# Designing a minibinder against archemetzincin

An aspartate in a loop of archemetzincin, from Nitrososphaerota, presents its negative charge to a 68-residue minibinder. The binder's strands also lie across nearby nonpolar and aromatic side chains of this target.

Target sequence: MEIVLQPVLTDLDNNTLNNLGNDISREFENTRVTVSSATNNSNLMQLKKDITFQSSFDKHRNQWYSPKLLVWFFEKFRPNKDTKILFILDADAYSDGLNYVLGEAYPKGGLGIIYLPRIRQEFYGLKPDNKLFFERMVKESVHELGHVFGFSHCKNLQCVMHFSNTLKDTDNKMRCFCGTCRMKKIIF

Starting binder: MIYIKLVLADGEQLYGSNPDDVERMAEVLKSARIANVYVFDMPDYVRLLIFFEDGSWMSIVKLRRRRR

All structures and binding outcomes here are computed predictions, untested by experiment. Each variant is compared with the parent sequence, the best design so far, and mutations always refer to the binder.

## K5M, L49Y, F51L and S59N

Problem: What do the strand mutations K5M, L49Y, F51L and S59N do together?

Solution: This variant is expected to be a much weaker binder. Positions 5 and 59 lose their bonds to that aspartate, target D96, and L51 leaves target K68 and V71, although Y49 reaches both. No single mutation can be blamed.

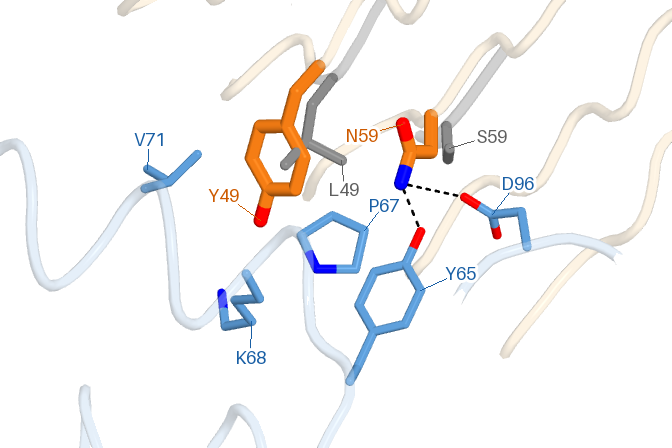
L49Y and S59N near target Y65, P67, K68, V71 and D96, with old side chains gray, new ones orange and target residues blue. Dashes in these pictures mark polar contacts in a single prediction; only those that persist from model to model count as bonds in the text.

## P43K and Y45R

Problem: How does adding positive charge to a loop, through P43K and Y45R, affect the design?

Solution: A weaker binder is expected. K43 still rests on target S152, but R45 loses the tyrosine's hydrogen bond to target E104 and only grazes D96. Nearby opposite charges do not guarantee a salt bridge.

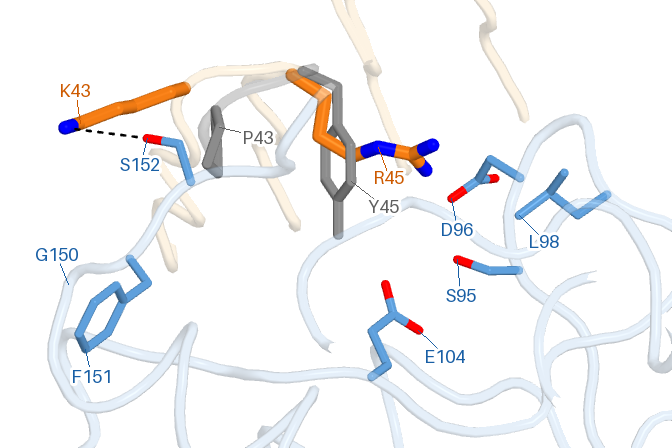
P43K and Y45R near target D96, E104 and S152.

## D44P

Problem: What follows from D44P, in the same loop?

Solution: The result is expected to be a much weaker binder, and it cannot be placed reliably on the target. D44 hydrogen-bonds to target H153; proline lacks its polar side chain and may also distort the loop.

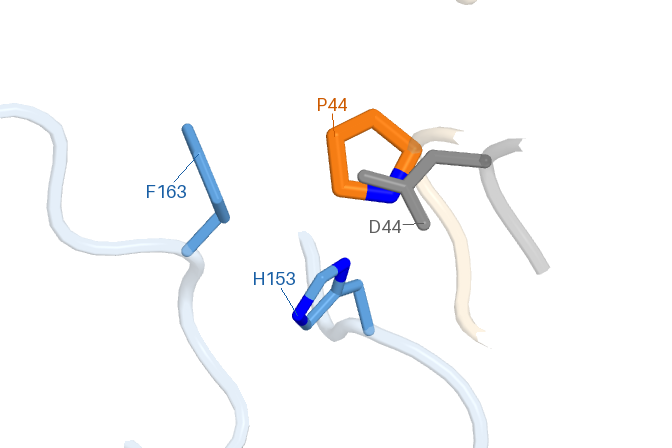
D44P beside target H153 and F163.

## Y3E and G16V

Problem: Do Y3E, in the first strand, and G16V, in a loop, matter?

Solution: The variant is expected to bind about equally well, so the parent sequence stays. Y3 lies against target D96, whereas E3 only brushes G97, suggesting that this packing is dispensable. Position 16 makes no lasting contact either way.

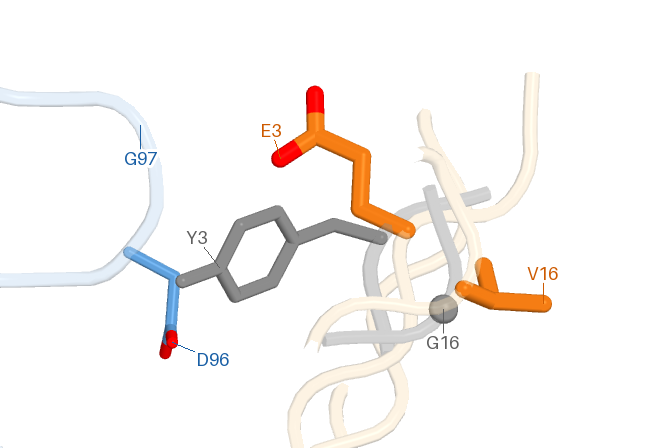
Y3E and G16V, with target D96 and G97.

## K5M and W57Y

Problem: What happens with K5M and W57Y, in the first and fifth strands?

Solution: The pair is expected to make a stronger binder and enters the parent sequence. M5 trades lysine's bonds to target Y94 and D96 for packing against Y65, while Y57 keeps tryptophan's contacts with target Y65 and K68. Flexible, nonpolar methionine plausibly suits the Y65 ring, though either mutation could supply the gain.

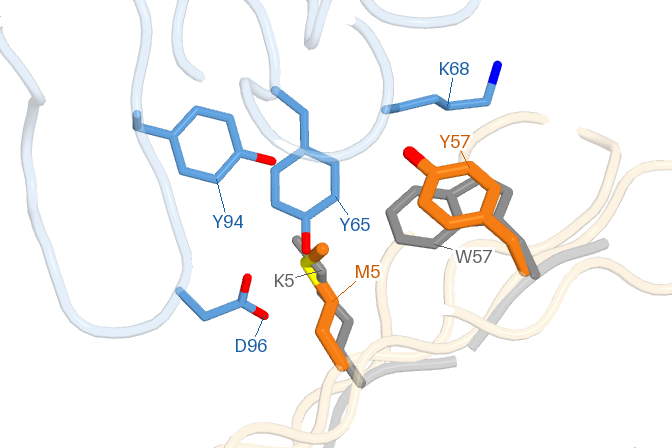
K5M and W57Y near target Y65, K68, Y94 and D96.

## N36L, F40L, M42E and F51I

Problem: How do N36L, F40L, M42E and F51I fare in the third and fourth strands?

Solution: Together they are expected to give a much weaker binder, with no dependable bound arrangement. In the parent sequence, F40 nestles among target P67, L70, V71 and Y106, and M42 meets P107 and H147. Shrinking one and charging the other may spoil that packing.

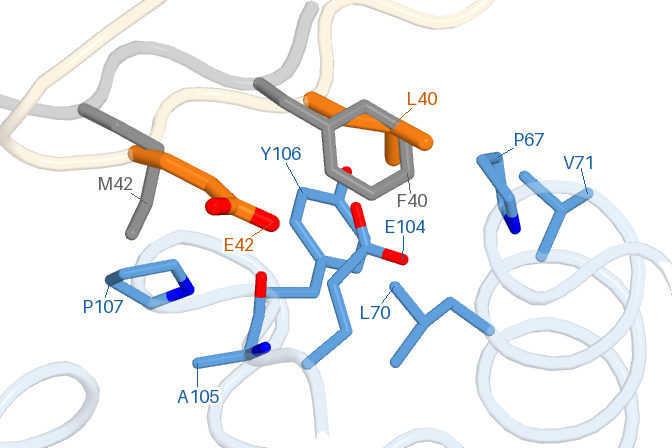
F40L and M42E near target P67, L70, V71, Y106 and P107.

## F40I and D44T

Problem: What comes of the branched replacements F40I and D44T?

Solution: This design is expected to be a much weaker binder. Of phenylalanine's partners, I40 retains only target Y106, and T44 loses the hydrogen bond to target H153. Either loss could matter.

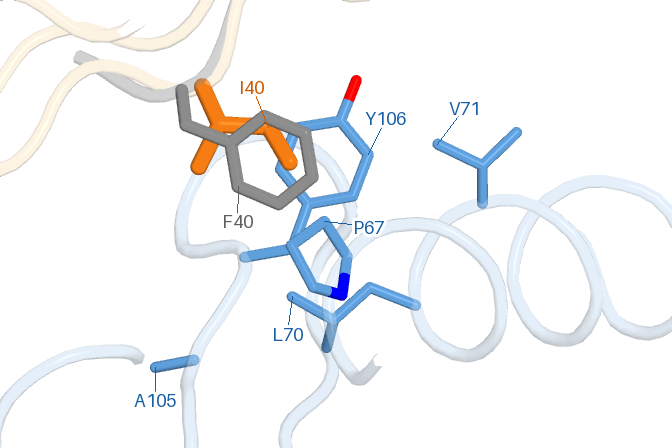
F40I among target P67, L70, V71 and Y106.

## K30R, M42F, F51Y and Y57W

Problem: What if K30R, in the helix, joins the strand mutations M42F, F51Y and Y57W?

Solution: The expectation is a much weaker binder. F42 keeps target H147 but loses P107, and binder Y45 loses its bond to target E104. Positions 51 and 57 keep their partners, and 30 has no steady one. A rigid ring may fit poorly at 42, but that change is not isolated.

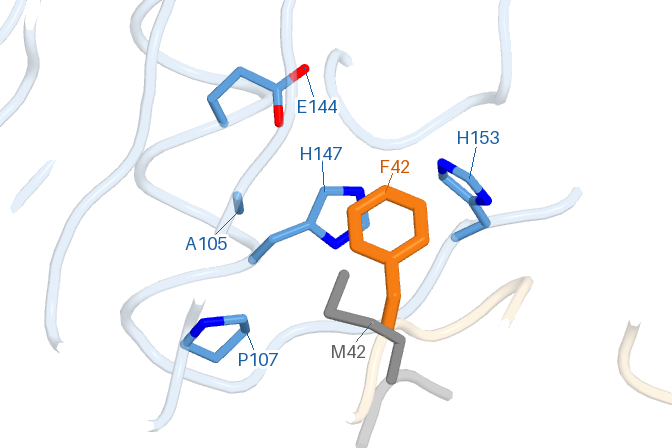
M42F near target P107 and H147.

## P43A

Problem: Does the loop mutation P43A change anything?

Solution: Expected binding is essentially unchanged, and the parent sequence stands. Alanine sits against target S152 as proline does, so the ring seems unnecessary.

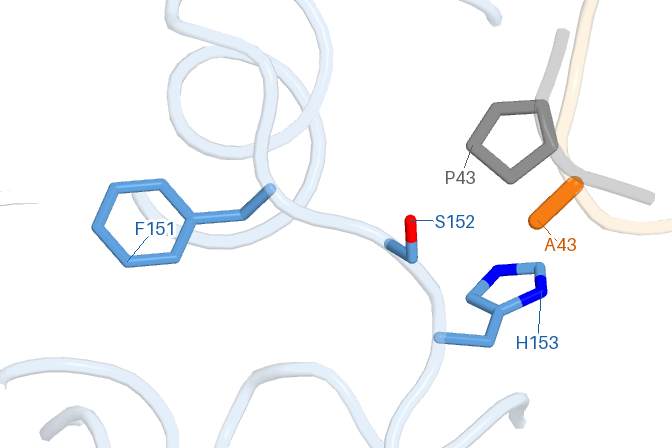
P43A beside target F151, S152 and H153.

## Y15F, F40V, R47M and L49P

Problem: How do the strands respond to Y15F, F40V, R47M and L49P?

Solution: The variant is expected to be a much weaker binder, and its placement is uncertain. Methionine cannot reproduce R47's salt bridges to target D96 and E104, valine shrinks position 40, and proline can disrupt a strand. Any of these could contribute.

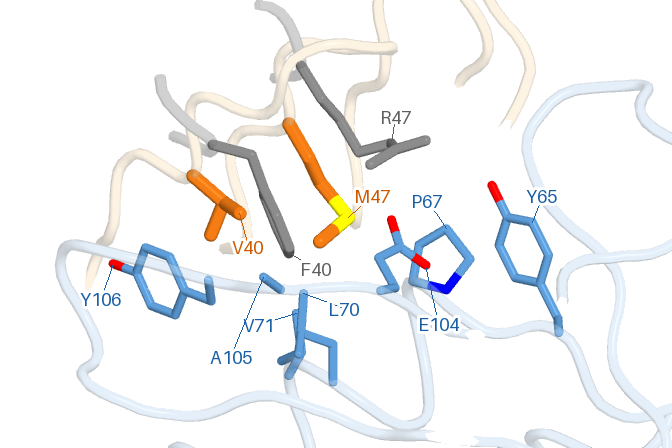
R47M and F40V near target P67, L70, E104 and Y106.

## F40W

Problem: What does F40W, a larger ring in the third strand, do alone?

Solution: It is expected to yield a stronger binder and is carried forward. W40 still contacts target P67, L70 and Y106, and adds a hydrogen bond to the backbone of target A105. Tryptophan's ring NH, which phenylalanine lacks, probably helps, even as binder Y45 loses its bond to target E104.

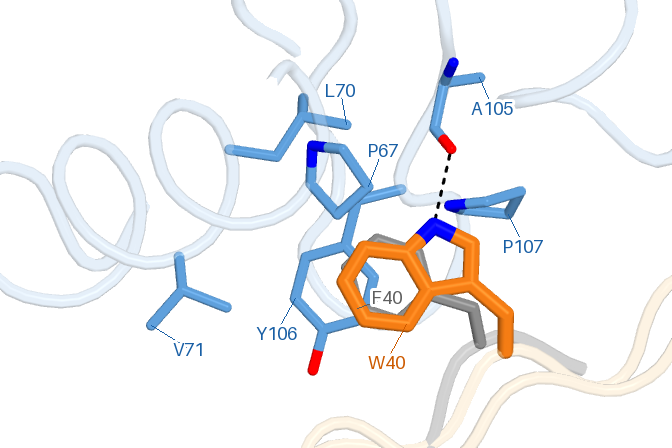
F40W among target P67, L70, A105 and Y106.

## Y38I and W40M

Problem: What happens when Y38I and W40M replace that strand's aromatic rings?

Solution: A much weaker binder is expected. I38 keeps target V71 but loses F74 and the hydrogen bond to E75, while M40 loses target P67 and the A105 bond. Nonpolar character alone appears insufficient for this pair.

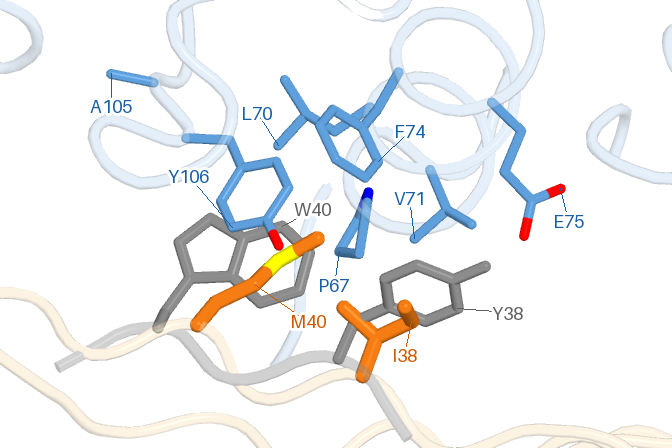
Y38I and W40M near target P67, V71, F74, E75 and A105.

## Y15H, P43A, F51I and Y57F

Problem: What is the combined effect of Y15H, P43A, F51I and Y57F, spread over strands and a loop?

Solution: This variant is expected to be a stronger binder and becomes the parent sequence. F57 holds target Y65 and K68 without a hydroxyl. I51 keeps target K68 and gives up V71, which binder L49 now reaches. H15 and A43 make little or no contact. These small shifts do not clearly explain the gain.

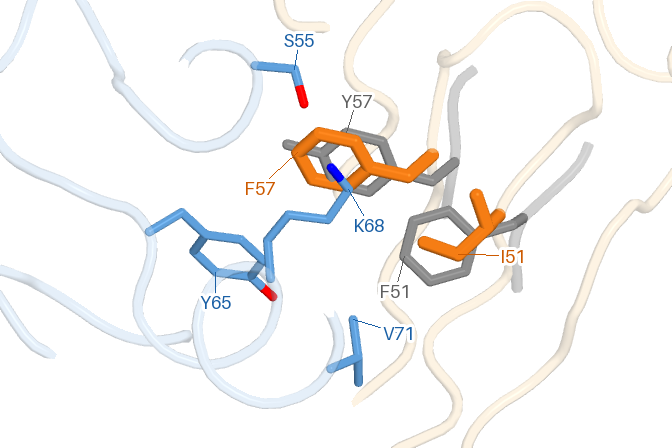
Y57F and F51I near target Y65, K68 and V71.

## M5E, N36D, M42H and V61F

Problem: Where do the strand mutations M5E, N36D, M42H and V61F lead?

Solution: They are expected to produce a much weaker binder. E5 brings negative charge close to target D96, a likely source of repulsion. The binder shifts and its I51 leaves target K68, although H42 gains a hydrogen bond to target H147.

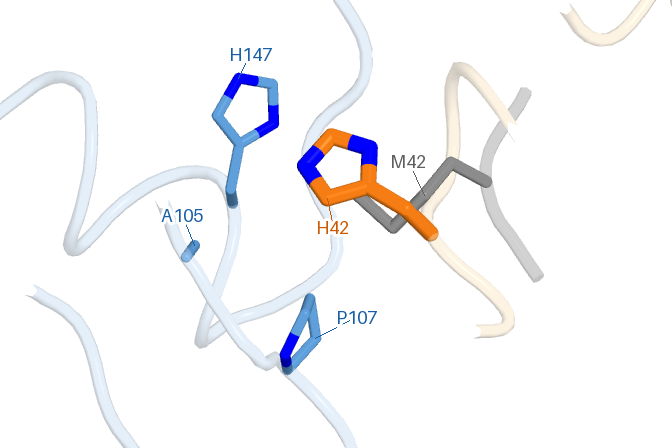
M42H near target A105, P107 and H147.

## W40F

Problem: How does the reversal W40F play out in this parent sequence?

Solution: It is expected to give a weaker binder. Phenylalanine touches the same nonpolar patch but loses the bond to target A105, supporting the inference that this bond contributes.

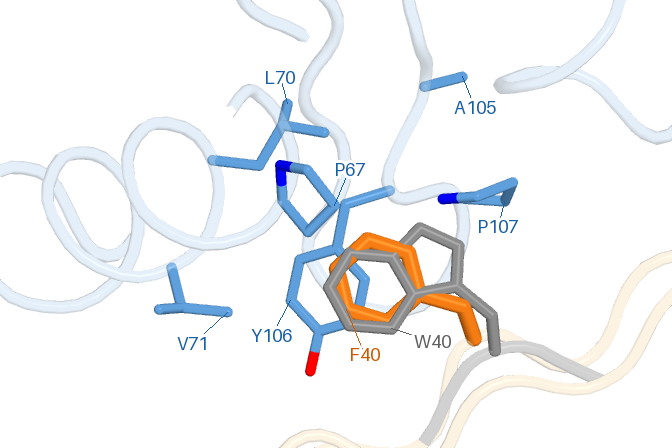
W40F among target P67, L70, V71, A105 and Y106.

## F57V

Problem: What does a smaller side chain, F57V, do in the fifth strand?

Solution: The variant is expected to be a weaker binder. V57 keeps target K68 but loses Y65, probably for lack of reach. Binder I51 also leaves K68, and a new backbone hydrogen bond from binder G55 to that lysine apparently does not compensate.

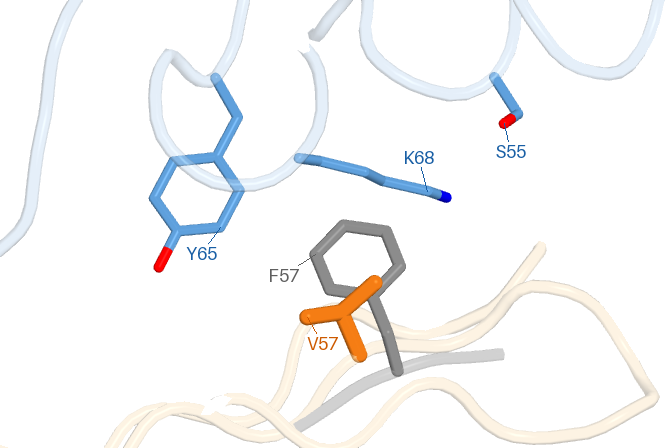
F57V near target S55, Y65 and K68.

## What the target wants

The best design carries K5M, Y15H, F40W, P43A, F51I and W57F relative to the start, and is expected to be a much stronger binder, with a confidently modelled interface.

Final binder: MIYIMLVLADGEQLHGSNPDDVERMAEVLKSARIANVYVWDMADYVRLLIIFEDGSFMSIVKLRRRRR

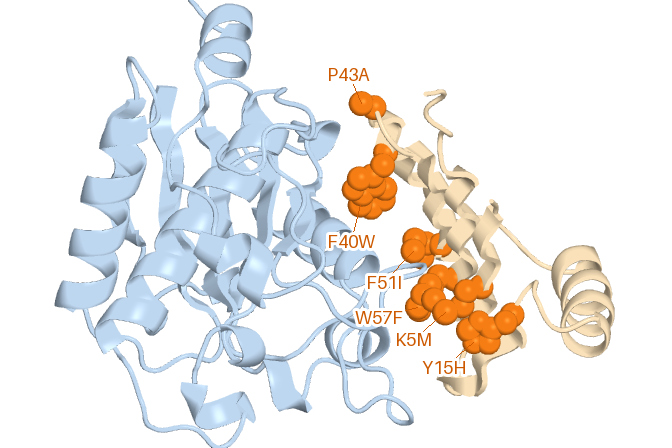
The final complex, with the target pale blue, the binder pale orange and side chains that differ from the start as orange spheres.

Single mutations give the clearest lessons. The predictions favor tryptophan at binder position 40, covering target P67, L70, V71 and Y106 while bonding to the A105 backbone. They prefer an aromatic ring to valine at 57, against target Y65 and K68, and aspartate to proline at 44, beside target H153. Position 43 accepts proline or alanine.

Combined mutations give less certain support to Y38 against target F74 and E75, M42 against target P107, M5 against target Y65, and R47 and S59 as polar partners for target D96. The predictions favor keeping these, and avoiding smaller side chains at 40, negative charge at 5 or 42, and proline at 44 or 49.